Designing a minibinder against an Aureimonas plasmid stabilization protein

The site on this plasmid stabilization protein, from an unclassified Aureimonas, posed a problem of mixed chemistry. Its largely helical surface set leucine, alanine and valine among arginine and lysine. A binder had to cover the nonpolar groups without stranding the positive charges away from water or a partner.

The target sequence, possibly one domain of the protein: MTTPIFTDLAQRDLRRAAAQSLKLFGLRQSRRYVDRLTKGADALARDPRRGHIFDPEFPHHRRFLVEAHYLIYRQRPDGGILIVRILHSRMNLSSHL

The starting binder, 63 residues long: MTEEELRSLTRTYVEGIAYLASSPGEFRAWLRNFRRIMRRELRNDPALFALFLRWSREEVAKQ

Computed backbone of the complex, before any changes:
Amino acid sequence: MTTPIFTDLAQRDLRRAAAQSLKLFGLRQSRRYVDRLTKGADALARDPRRGHIFDPEFPHHRRFLVEAHYLIYRQRPDGGILIVRILHSRMNLSSHL
Amino acid sequence: MTEEELRSLTRTYVEGIAYLASSPGEFRAWLRNFRRIMRRELRNDPALFALFLRWSREEVAKQ
């Protein structure tokens, strides 16, 4: 099983989501939320076709919803996945790629 | 919670606060709230809370 790779921007997105969830829901729920995002990425590594293409301008990028955030990802040449961004589901995803 | 977990958690949340804050005042307010939460969470482990405070200061210095 290939561990997902997160871009520098995706790592920043994750930290932002963590801090926002801490403020809104407290530590326990925030840790659970971050864990769900991370586990979502692991699931995509096991099944890269699980998410959906969402914009023909970005034909290699897929989105997968975890709670209130989309994991935006693509498949790597080695068969693993790259998490490109983690964006709130209400955002215009293509404008942030 | 282990020391390693706490150090990683501290880095994650301080960095996230730095990304969210739009001013130094907002950063201090978010940080104060984070430290208040952690004082409560670690109330039964003062040694670990002392480590948290030290690590949080180290992370703030990087911002």

All structures and outcomes here came from computation, and none was measured experimentally. A script chose the swaps, always in the binder, and each candidate was built on the running best and compared with it. The first running best was the starting design, which could not be placed on the target with confidence.

Candidate 1. With L9→K/E41→W introduced, the predicted verdict for binding was impairment. The swaps put a positive charge on the binder's first helix and a bulky ring in place of an acid on its second. Neither parent nor variant had a reliable placement, so contacts could not explain the result.

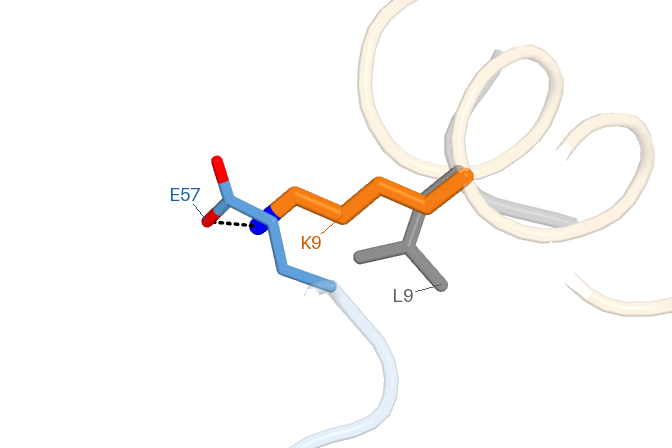
L9→K near target E57, with the earlier binder overlaid on the new pose, the old side chain gray, the new one orange and target residues blue. Dashes in these pictures mark polar contacts in a single prediction; a bond that most other predictions lack is treated as absent in the text.

Candidate 2. G16→E/W30→Q appeared detrimental to predicted binding. A glycine in the first helix gained an acidic side chain, while the second helix gave up a large aromatic for an amide. The binding geometry remained uncertain, and neither swap could be blamed individually.

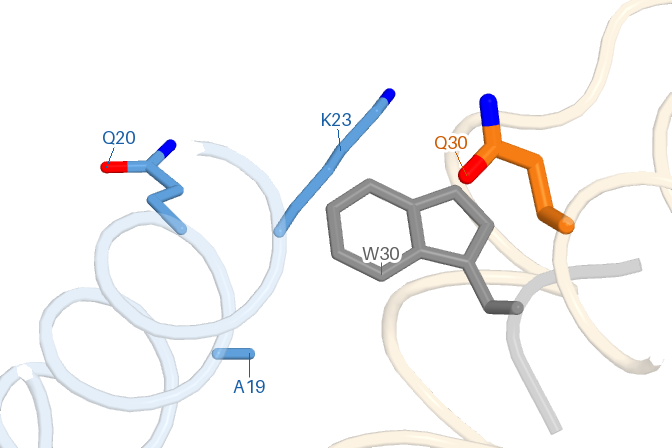
W30→Q with target A19, Q20 and K23.

Candidate 3. Y19→D was evaluated, and this binder was predicted to bind far more strongly than the running best. The model now settled into a defined arrangement, with D19 in the first helix resting against target R16 and making a hydrogen bond to it that involved the backbone. A small acid plausibly suited this arginine-rich stretch better than a bulky phenol. The variant became the running best.

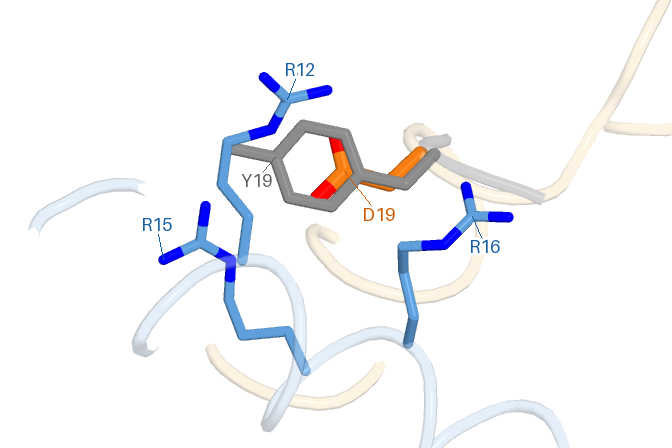
Y19→D with target R12, R15 and R16.

Candidate 4. T2→S/D19→Y on the binder sent computed binding far down against the running best. T2, in the opening loop, had made no consistent contact, whereas D19 had engaged target R16. With tyrosine restored, the placement became uncertain again. Position 19 was the likely cause, since candidate 3 had already isolated that difference.

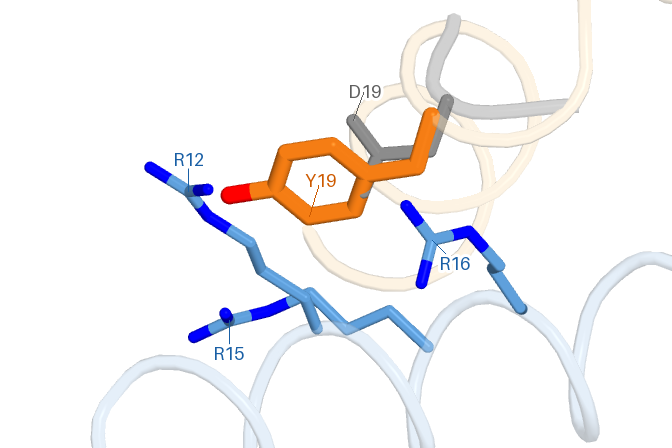
D19→Y with target R12, R15 and R16.

Candidate 5. The M1→H variant was compared with the running best, and its predicted binding was judged worse. The binder's terminal methionine had only grazed target R31, and histidine kept no lasting contact. So small a change at the interface did not readily explain the loss.

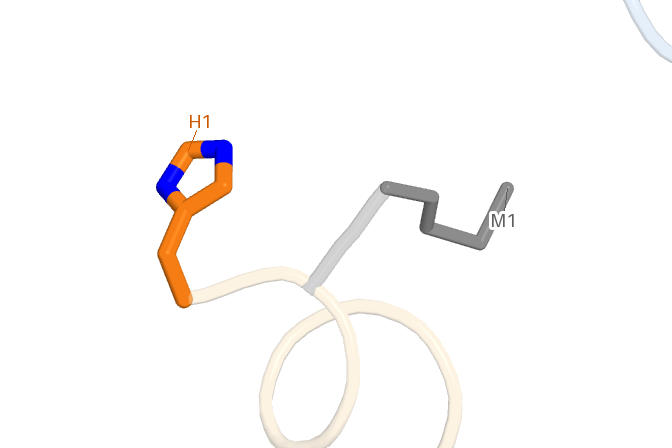
M1→H, with the earlier binder overlaid on the new pose and no target residue close enough to draw.

Candidate 6. The modelled affinity of the Y13→F variant came out far behind the running best. Y13, in the first helix, had nestled among target A18, A19, L22, L27 and S30 and formed a hydrogen bond to S30. Phenylalanine kept the ring but lacked the hydroxyl, and the complex could no longer be modelled reliably. This suggested that the hydrogen bond helped to fix the ring within an otherwise mostly nonpolar patch.

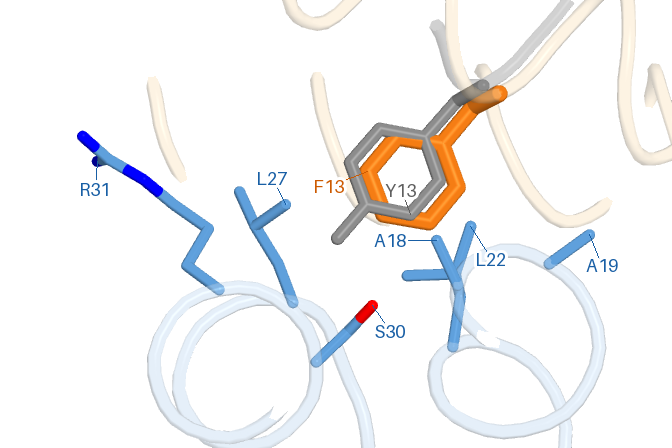
Y13→F with target A18, A19, L22, L27, S30 and R31.

Candidate 7. When L20→M was introduced, the computed verdict was weaker binding. Both side chains lay against target R16, A19 and Q20, and binder D19 even gained a salt bridge to target R16. The contacts therefore did not account for the outcome, although ordering the more flexible methionine may have carried a cost.

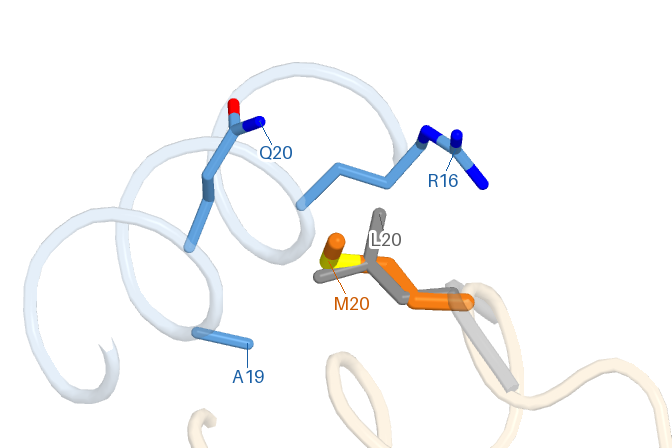
L20→M with target R16, A19 and Q20.

Candidate 8. D19→E appeared detrimental to binding in the prediction. The longer acid leaned against target R12 and formed salt bridges with target R12, R15 and R16, but gave up aspartate's close fit and backbone hydrogen bond with R16. Added salt bridges thus did not guarantee a better design. Taken with the tyrosine results, this implied that position 19 favored shortness as well as negative charge.

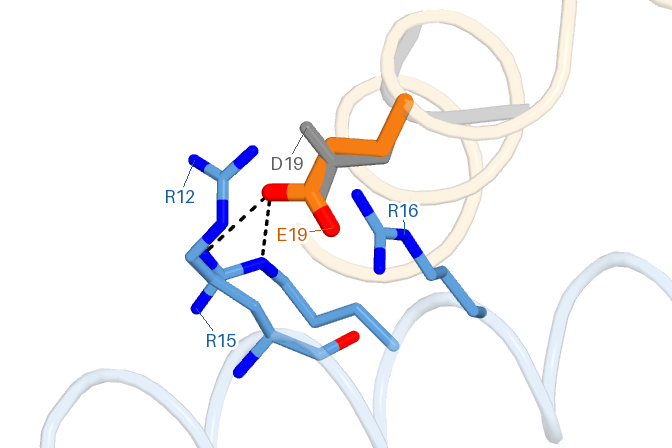
D19→E with target R12, R15 and R16.

Candidate 9. E5→R was evaluated, and the binder was expected to bind more weakly than the running best. E5, early in the first helix, had no regular partner on the target. Arginine brought a positive charge close to target R31, so repulsion was a reasonable explanation. A position without contacts could evidently acquire an unfavorable one.

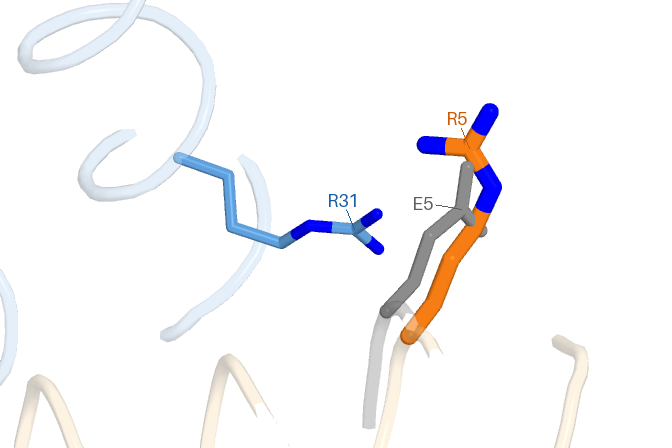
E5→R with target R31.

Candidate 10. E41→L on the binder left predicted binding far below the running best. E41, in the second helix, had rested against target L27, which might have seemed a natural neighbor for another leucine. Yet the variant had no dependable placement. The earlier contact did not explain why, though glutamate's length or its charge near a basic surface may have mattered.

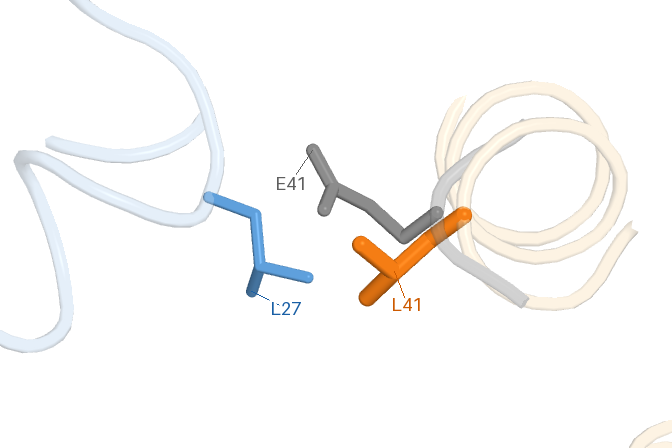
E41→L with target L27.

Candidate 11. Against the running best, the computed binding of the G16→H/D19→E variant was judged far worse. Binder G16 had lightly brushed target R15, R16 and A19, while D19 had been hydrogen-bonded to target R16. The variant lost its defined placement. Because D19→E alone had preserved a placement, crowding by histidine was a likely additional cause, although G16→H was not tested separately.

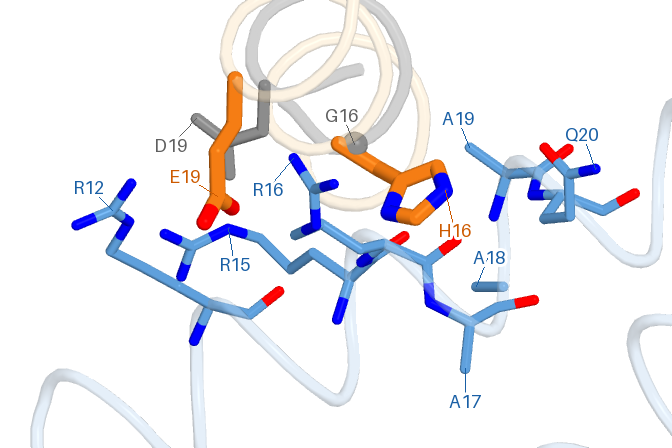
G16→H/D19→E, overlaid on the earlier design's pose, with target R12 and R15 through Q20.

Candidate 12. The predicted affinity of the Y13→K variant fell far behind that of the running best. Lysine offered neither the ring that had lain among target A18, A19, L22 and L27 nor the hydroxyl suited to target S30, and no reliable complex emerged. A flexible, charged chain was probably a poor occupant for this largely nonpolar patch.

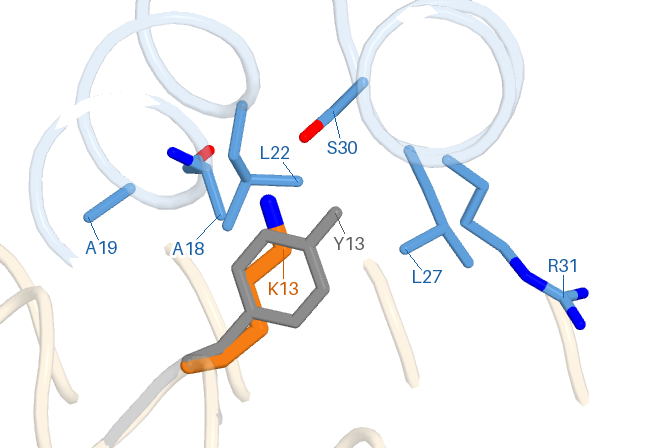
Y13→K with target A18, A19, L22, L27, S30 and R31.

Candidate 13. With T12→F introduced, the predicted verdict was a large improvement. Threonine, in the first helix, had only skimmed target R15 and A18. Phenylalanine settled firmly against both and reached target L14 and V34, apparently covering nonpolar surface that the small polar residue had left unused. Binder Y13 and W30 lost contact with target A19, but the gain outweighed this, and the variant became the running best.

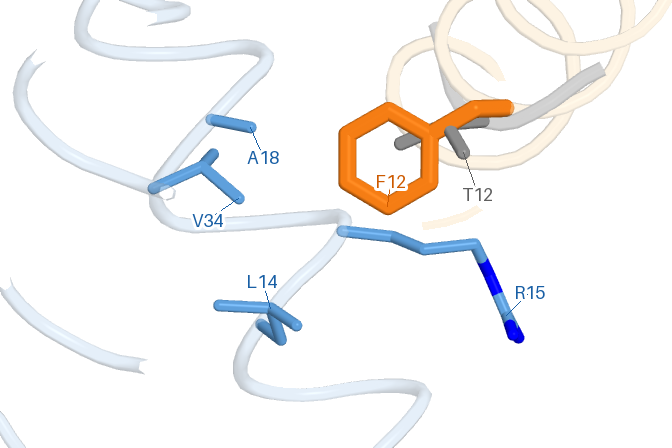
T12→F with target L14, R15, A18 and V34.

Candidate 14. S8→N appeared inconsequential for modelled binding. Neither serine nor asparagine at this first-helix position made sustained contact with the target, consistent with an exchange of small polar groups outside the interface. The running best kept S8.

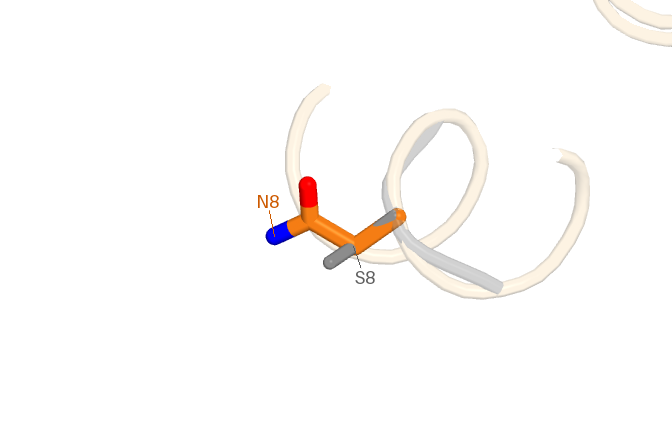
S8→N, with no target residue close enough to draw.

Candidate 15. L9→F was evaluated, and this binder was computed to bind far more weakly than the running best. L9 had lain against target R31, and phenylalanine touched target L27 as well. In the binder's second helix, I37 gained contact with target L27 while M38 lost it. The larger ring may have disturbed the way the helices shared that leucine, though the shift did not clearly explain so large a loss.

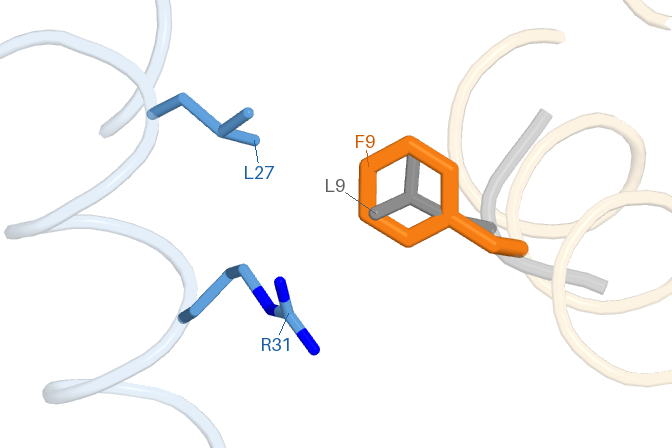
L9→F with target L27 and R31.

Candidate 16. Y13→L/G16→W on the binder drove expected binding far down against the running best. The pair removed the tyrosine that had bonded to target S30 and lain against target A18, L22 and L27. It also put a large ring where glycine had skirted target R15, R16 and A19. The placement became uncertain, and either lost anchoring or crowding could have been responsible.

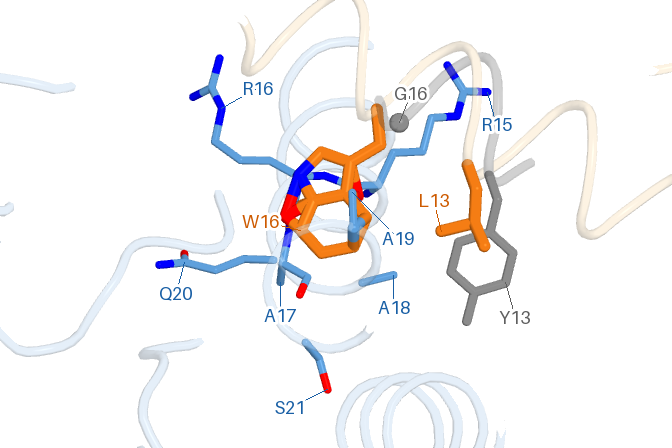
Y13→L/G16→W with target R15 through S21.

Candidate 17. The E15→R/L20→E variant was set against the running best, and its predicted binding was judged better. At binder position 15, a salt bridge with target R15 gave way to direct contact between like-charged arginines. At position 20, leucine had touched target A19 and Q20, whereas glutamate lay along target R16 and Q20, forming a salt bridge to the former and a hydrogen bond to the latter. Binder L9 also gained contact with target L27, and W30 with target A19 and Q20. The new polar bonds may have offset the repulsion, but neither swap was tested alone. Both were carried forward in the new running best.

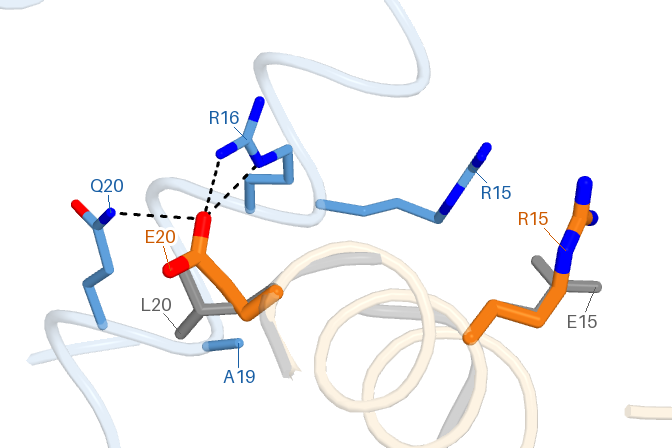
E15→R/L20→E with target R15, R16, A19 and Q20.

Candidate 18. The computed affinity of the F12→M/E41→S variant came out far behind the running best. Methionine kept the contacts with target R15, A18 and V34 but missed L14, and serine scarcely reached target L27, against which glutamate had rested. Binder W30 also lost contact with target Q20. Both swaps thinned the interface, so the loss could not be assigned to either.

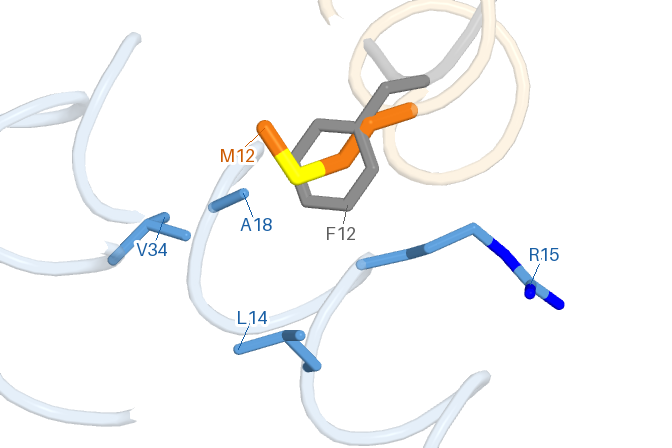
F12→M with target L14, R15, A18 and V34.

The overall best was candidate 17, carrying T12→F/E15→R/Y19→D/L20→E. Its interface was modelled with confidence, and it was predicted to bind far better than the starting design.

The final sequence: MTEEELRSLTRFYVRGIADEASSPGEFRAWLRNFRRIMRRELRNDPALFALFLRWSREEVAKQ

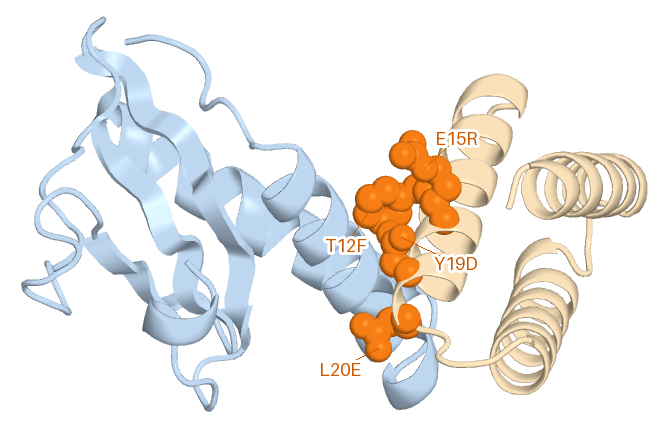
The whole final complex, with the target pale blue, the binder pale orange and side chains that differ from the start as orange spheres.

For this target, the predictions favored neighboring aromatics on the binder's first helix: phenylalanine at 12 to cover target L14, A18 and V34, and tyrosine at 13 to sit among target A18, L22 and L27 while hydrogen-bonding to S30. They favored a short acid at binder position 19, which in the final model formed salt bridges with target R12 and R15. Glutamate at 20 paired with target R16 and Q20, though its benefit was seen only together with arginine at 15. Binder L9 lay against target L27 and R31. From the second helix, W30 covered target A19, Q20 and K23, F34 and I37 met target L22, and M38 and E41 met target L27.

The predictions argued against removing the hydroxyl at binder position 13, enlarging D19, putting phenylalanine at 9 or leucine at 41, and bringing a positive charge toward target R31 from position 5. They also favored keeping glycine at 16, although its replacements were tested only alongside other swaps.